# Mutating a nanobody against a DUF2528 family protein

The target was a gammaproteobacterial DUF2528 family protein, or possibly one domain of it: MEIITEQDAFFLVALSASEESSLIELRWEFEKWDHNSIEVTTIIESLIKDGTILLSEREGESFNDYSVNDSLAIAVTWSKSESWNTILFLTEAGDQRWKSEDWGITTMRAKHLMFSNKGSVTHVQ

The starting binder was a 126-residue nanobody: DVQLVESGGGLVQAGGSLRVSCAASGRRASSLDLGWFRQAPGKEREFVAAIDSIFDDTYYADSVKGRFTISRDSAKNTVYLQMNSLKPEDTAVYYCAAGRKFNIDLVGEPRVYSYWGQGTQVTVSS

The two are predicted to dock like this:
Amino acid sequence: MEIITEQDAFFLVALSASEESSLIELRWEFEKWDHNSIEVTTIIESLIKDGTILLSEREGESFNDYSVNDSLAIAVTWSKSESWNTILFLTEAGDQRWKSEDWGITTMRAKHLMFSNKGSVTHVQ
Amino acid sequence: DVQLVESGGGLVQAGGSLRVSCAASGRRASSLDLGWFRQAPGKEREFVAAIDSIFDDTYYADSVKGRFTISRDSAKNTVYLQMNSLKPEDTAVYYCAAGRKFNIDLVGEPRVYSYWGQGTQVTVSS
Repeated sequence: MEIITEQDAFFLVALSASEESSLIELRWEFEKWDHNSIEVTTIIESLIKDGTILLSEREGESFNDYSVNDSLAIAVTWSKSESWNTILFLTEAGDQRWKSEDWGITTMRAKHLMFSNKGSVTHVQ
Repeated sequence: DVQLVESGGGLVQAGGSLRVSCAASGRRASSLDLGWFRQAPGKEREFVAAIDSIFDDTYYADSVKGRFTISRDSAKNTVYLQMNSLKPEDTAVYYCAAGRKFNIDLVGEPRVYSYWGQGTQVTVSS
């Protein structure tokens, strides 16, 4: 299992939010990598606190966005989550940051993280 | 949430050119993977071209490679398909498609795209 860096983990959380991944999908994403030396929960919390990401609850085709405080309270459960309906998303500020493509990793590294182990079909709904 | 609106379809003679456009709007429309599919009467929807949201890498079906070009105007959240050297077999309804989970191995699979436009008719006469 490949070891990832703290910067890789920041990118993977932002990528998951860009994809509007559920918490169960976020847990599965980090299960692909050796992240034992990384406090992933702290990274998620930092991105919520700095306005880059929030959580939302999907109800059919609609979304109910959580406040910063509610997002923080829910996000601590990410590593044991079974939820398909609680998602991460990029805020307006987060989208602007995401488009800048400055996450402290190279484009080659970003492609490696995104496309490694993507050969199988993921769960649909 | 997300809406896709195609335009620019029409009637053109074989060997001619046409450009179709797709404007995306709604929740985080600037961060969508965008693609084109087409469907002729009595046939299944088939992949034409796509452009990913992060790297702007482009992908083409073999049947259109070298003749069609996909491009994006990020400021307008608009994707274009420039179709050159058109053939009667290119006659179809062209659909814009969008998704958030890009998978390079499944780029041609309609099921990985969550949002679809209503389509624009392209007719190539002999």

Residues are numbered sequentially along each chain, not by an antibody scheme. All structures and effects on binding described here were computed, and none was measured in a laboratory.

The site had an acidic region, where binder Arg27 and Arg28 (CDR1) and Arg100 and Lys101 (CDR3) met target Glu19, Glu20, Glu25, Asp65 and Asp95. It also had a more hydrophobic, helical surface, including target Trp98, Met114 and Phe115, which received binder Ile54 and Phe55 (CDR2) and Phe102 (CDR3). Each candidate was built on the best design so far, the current lead, and compared with it.

## Leucine in place of Asp105

Binder Asp105, in CDR3, only grazed target Lys118 and Gly119. Checked in silico, leucine here looked like a wash and was not kept. Leu105 still brushed Gly119, while binder Phe55 lost its packing against target Phe115. This peripheral position probably offered leucine little to bury against.

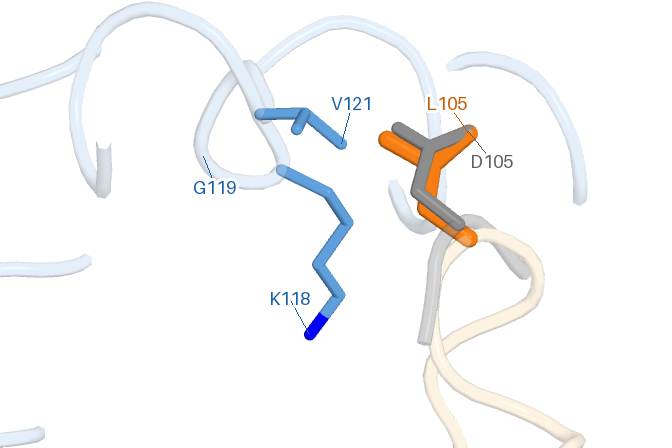
Leucine (orange) in place of binder Asp105 (gray), with target Lys118, Gly119 and Val121 in blue. In every panel, a dashed line is a polar contact in that particular model; only those that persist from model to model count as bonds in the text.

## Histidine in place of Ser31

Binder Ser31, in CDR1, hydrogen-bonded to target Asp95. Histidine here was predicted to make a poorer binder than the current lead. The complex could not be modelled with confidence, but a ring may have been too bulky to replace the small hydroxyl.

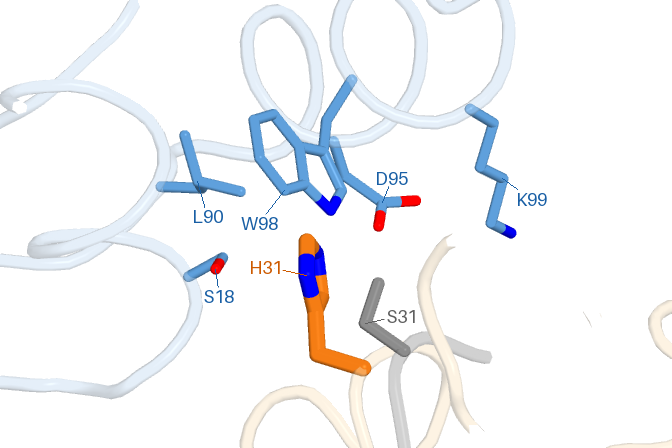
Histidine in place of binder Ser31, with target Asp95, Trp98 and Lys99.

## Histidine in place of Arg100

Binder Arg100 lay against target Glu19 and Glu20 and formed a salt bridge with the latter. With histidine, the modelled association seemed to deteriorate sharply. No reliable pose emerged. Shorter and mostly uncharged, histidine presumably could not sustain the bridge.

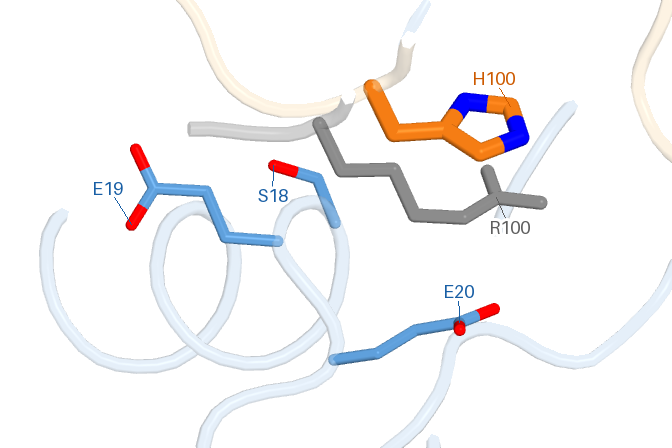
Histidine in place of binder Arg100, with target Ser18, Glu19 and Glu20.

## Histidine in place of Arg28

Binder Arg28 formed salt bridges with target Glu20 and Asp95, hydrogen-bonded to the Ser18 backbone, and rested against Ser18, Leu90 and Asp95. Histidine, when placed here in the current lead, shifted predicted binding very unfavorably. Its contacts were uncertain, but it probably lacked the reach and charge to serve so many partners.

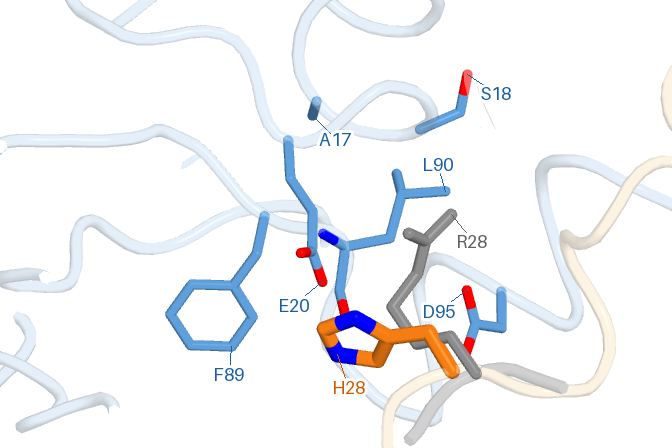
Histidine in place of binder Arg28, with target Ser18, Glu20, Leu90 and Asp95.

## Lysine in place of Arg27, asparagine in place of Lys101

Binder Arg27 formed salt bridges with target Glu20 and Asp65. Binder Lys101 paired with target Glu25, hydrogen-bonded to Ser21 and touched Glu19. According to the prediction, the double mutant bound far worse than the current lead, and its placement was uncertain. Losing either arginine's forked tip or the charge at position 101 could have been responsible.

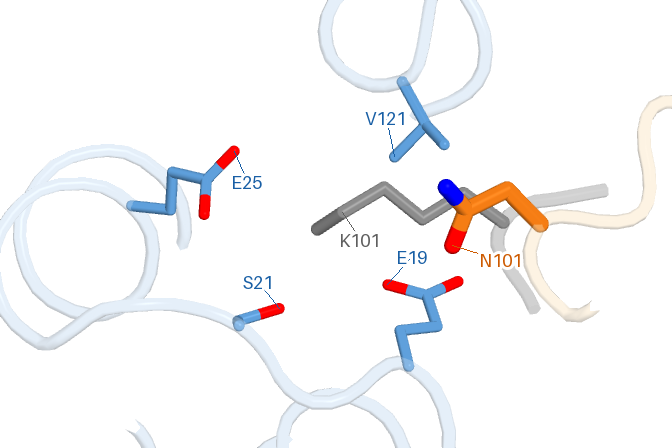
Asparagine in place of binder Lys101, with target Glu19, Ser21 and Glu25.

## Threonine in place of Arg100

This candidate returned to binder Arg100, the partner of target Glu19 and Glu20. In silico, threonine looked like a major downgrade and gave no trustworthy pose. As with histidine, the result suggested that these glutamates favored a long, positive side chain.

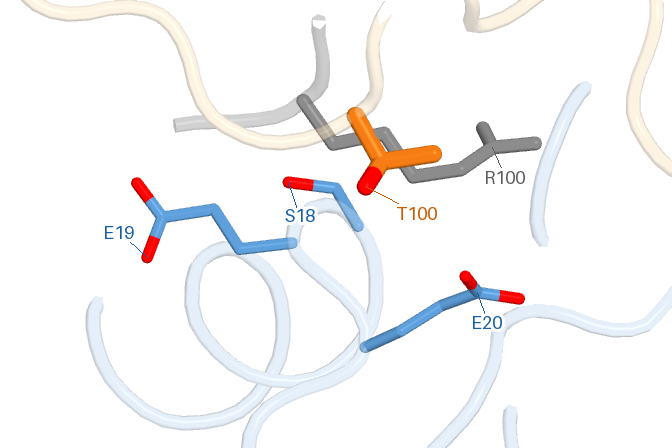
Threonine in place of binder Arg100, with target Ser18, Glu19 and Glu20.

## Tryptophan in place of Phe55

Binder Phe55 sat against target Thr107, Ala110, Lys111, Met114 and Phe115. By the prediction, tryptophan likely made a better binder, and this candidate became the current lead. Trp55 kept all those partners except Ala110. Having gained no new ones, the larger ring may simply have covered the helical surface better.

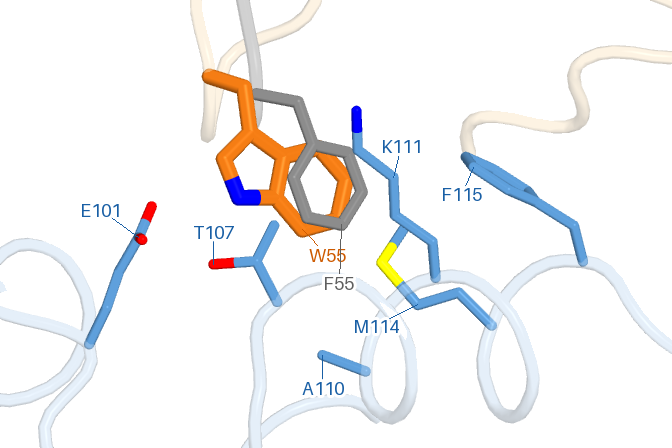
Tryptophan in place of binder Phe55, with target Thr107, Lys111, Met114 and Phe115.

## Alanine in place of Ser114

Binder Ser114, in CDR3, had no consistent contact with the target. With alanine, the computed association seemed to deteriorate greatly. Ala114 had no such contact either, yet the binder shifted on the target. The contacts did not explain the loss, though the hydroxyl may have supported the loop's shape.

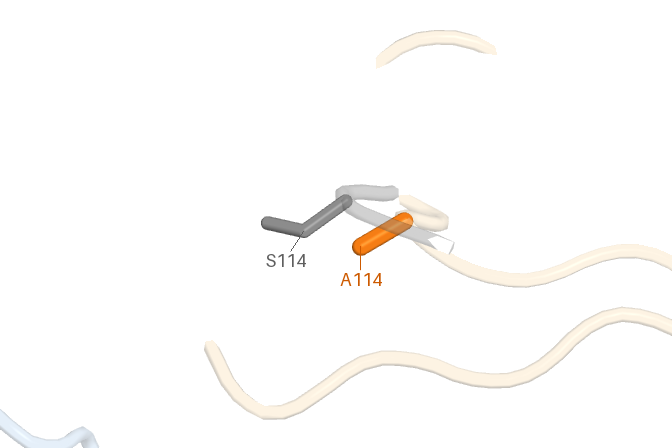
Alanine in place of binder Ser114, with no target residue near enough to draw.

## Asparagine in place of Arg28

Binder Arg28 still linked target Ser18, Glu20, Leu90 and Asp95. Placed in the current lead, asparagine shifted predicted binding steeply downward and left the pose uncertain. Like histidine, it could form hydrogen bonds, so length and positive charge were probably what this position required.

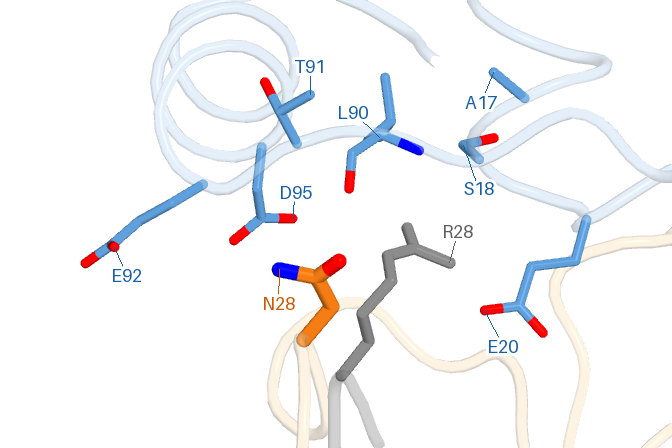
Asparagine in place of binder Arg28, with target Ser18, Glu20, Leu90 and Asp95.

## Tyrosine in place of Asn103

Binder Asn103, in CDR3, made only glancing contact with target Lys118. According to the prediction, the tyrosine variant bound better than the current lead, and the mutation was carried forward with Trp55. Tyr103 settled against target Ser116, its broad ring probably reaching surface that asparagine could not.

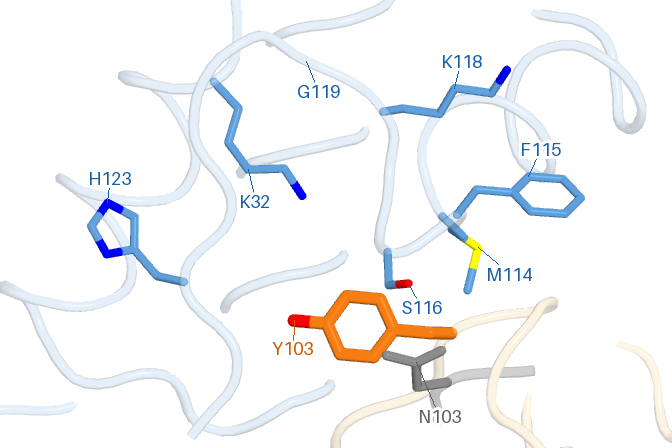
Tyrosine in place of binder Asn103, with target Phe115, Ser116 and Lys118.

## Asparagine in place of Gly99

Binder Gly99, in CDR3, made no lasting contact with the target. Checked computationally, asparagine looked like neither an upgrade nor a downgrade and was not kept. Asn99 also found no steady partner, so the added side chain was apparently just tolerated.

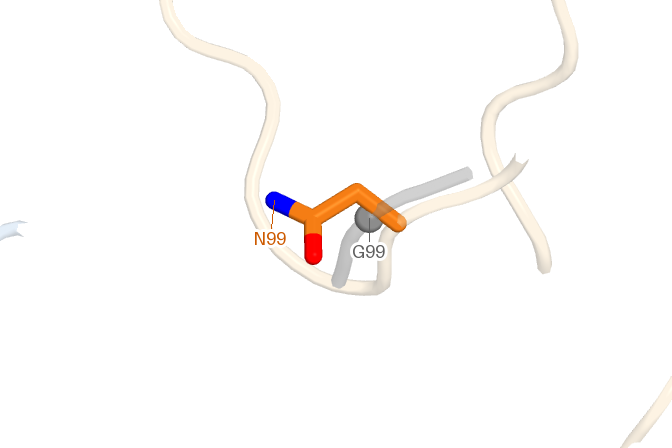
Asparagine in place of binder Gly99, with no target residue close enough to show.

## Serine in place of Arg27, methionine in place of Phe102

In the current lead, binder Arg27 paired with target Glu20 and Asp65 and leaned on Phe63, while binder Phe102 touched target Met114. Together, the mutations were expected to make a far poorer binder. Ser27 held no steady contact, and binder Arg28 lost its bridge to target Asp95. Met102 still touched Met114 and hydrogen-bonded through its own backbone to target Glu19. The lost salt bridges were a plausible cause, although neither mutation was tested alone.

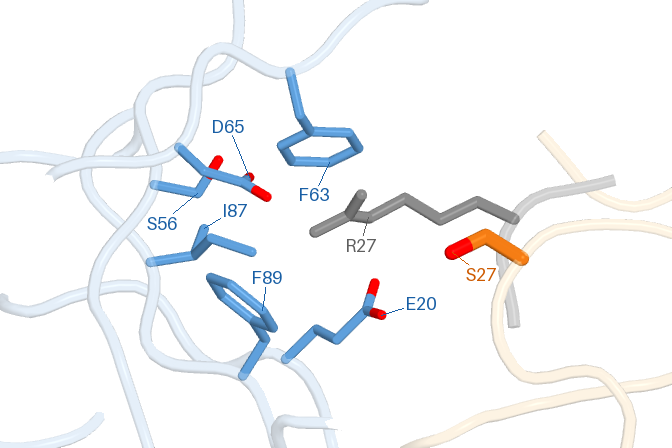
Serine in place of binder Arg27, with target Glu20, Phe63 and Asp65.

## Glutamate in place of Ser53, leucine in place of Ile54

In CDR2, binder Ser53 skimmed target Lys99, and binder Ile54 lay against target Trp98 and Met114. With both mutations, the modelled association seemed to improve, and both joined the current lead. Glu53 hydrogen-bonded to Trp98, while Leu54 kept Trp98 and exchanged Met114 for target Glu101. The new bond, the altered packing or both could have helped.

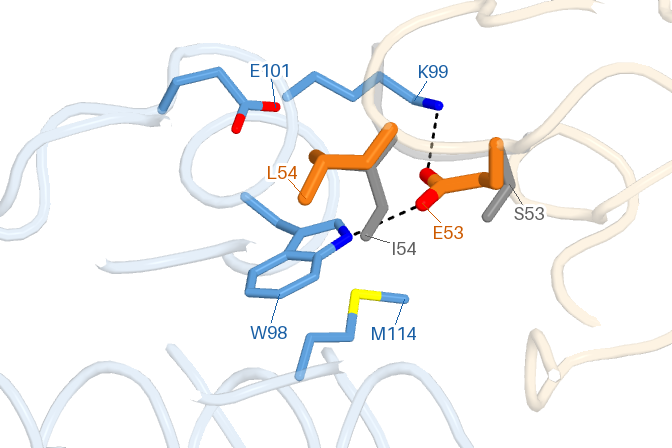
Glutamate in place of binder Ser53 and leucine in place of Ile54, with target Trp98, Lys99, Glu101 and Met114.

## Valine in place of Ser31, proline in place of Leu54

Binder Ser31 hydrogen-bonded to target Asp95, and binder Leu54 rested on target Trp98 and Glu101. When placed in the current lead, the two mutations shifted predicted binding very unfavorably. The binder adopted a different pose, with Val31 lacking a steady partner and Pro54 scarcely reaching target Lys99. Valine has no hydroxyl and proline constrains the backbone, so either might have done the damage.

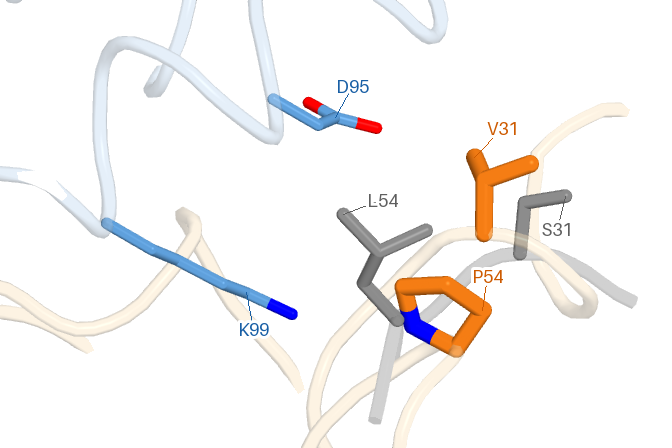
Valine in place of binder Ser31 and proline in place of Leu54, with target Asp95 and Lys99 and the old binder overlaid on the new pose.

## Asparagine in place of Gly99, revisited

Binder Gly99 still lacked a steady target contact, but the current lead now carried Glu53 and Leu54. According to the prediction, the asparagine variant bound worse. Asn99 again found no partner. Elsewhere, binder Arg28 gained packing against target Glu20 and binder Ser31 a hydrogen bond to target Lys99, while binder Tyr103 lost the contact it had by then made with target Val124. Given the earlier neutral result, the effect was probably indirect and dependent on the surrounding sequence.

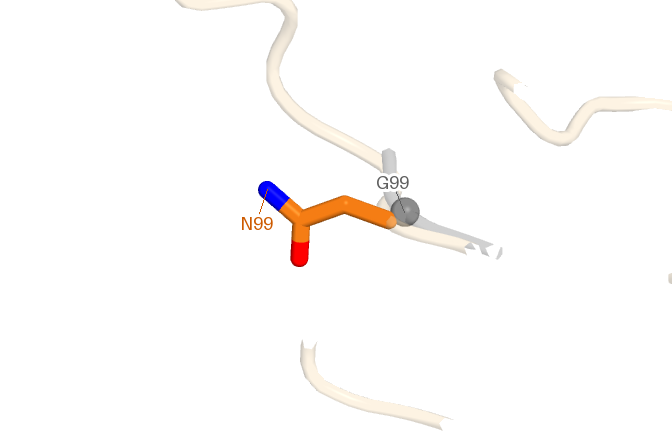
Asparagine in place of binder Gly99, with no target residue within drawing distance.

## The resulting design and the target's preferences

The best design carried Glu53, Leu54, Trp55 and Tyr103: DVQLVESGGGLVQAGGSLRVSCAASGRRASSLDLGWFRQAPGKEREFVAAIDELWDDTYYADSVKGRFTISRDSAKNTVYLQMNSLKPEDTAVYYCAAGRKFYIDLVGEPRVYSYWGQGTQVTVSS

It was predicted to bind far better than the starting nanobody, with a confidently modelled interface.

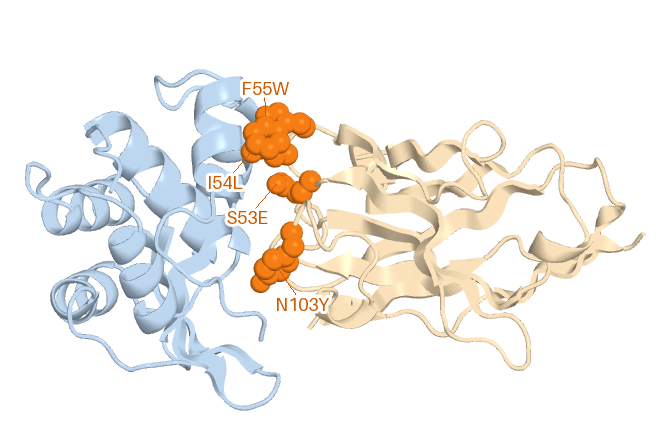
The whole final complex, with the target pale blue, the binder pale orange and side chains that differ from the start as orange spheres.

Facing the target's acidic region, the predictions favored long, positive side chains: binder Arg28 and Arg100, and probably Arg27, all paired with target Glu20. They also favored a small hydrogen-bonding residue, binder Ser31, beside target Asp95.

Elsewhere they favored large aromatics, with binder Trp55 on the target helix spanning Thr107 to Phe115 and binder Tyr103 against target Val124, along with binder Glu53 and Leu54 as a pair at target Trp98. Binder Asp57 paired with target Lys111, binder Lys101 touched target Glu19, and binder Phe102 and Ile104 covered target Phe115, though none of these was tested individually.

The predictions argued against shortening or neutralizing the arginines, placing histidine at binder position 31, or combining Val31 with Pro54. They also favored keeping binder Gly99 and Ser114, even though neither steadily touched the target.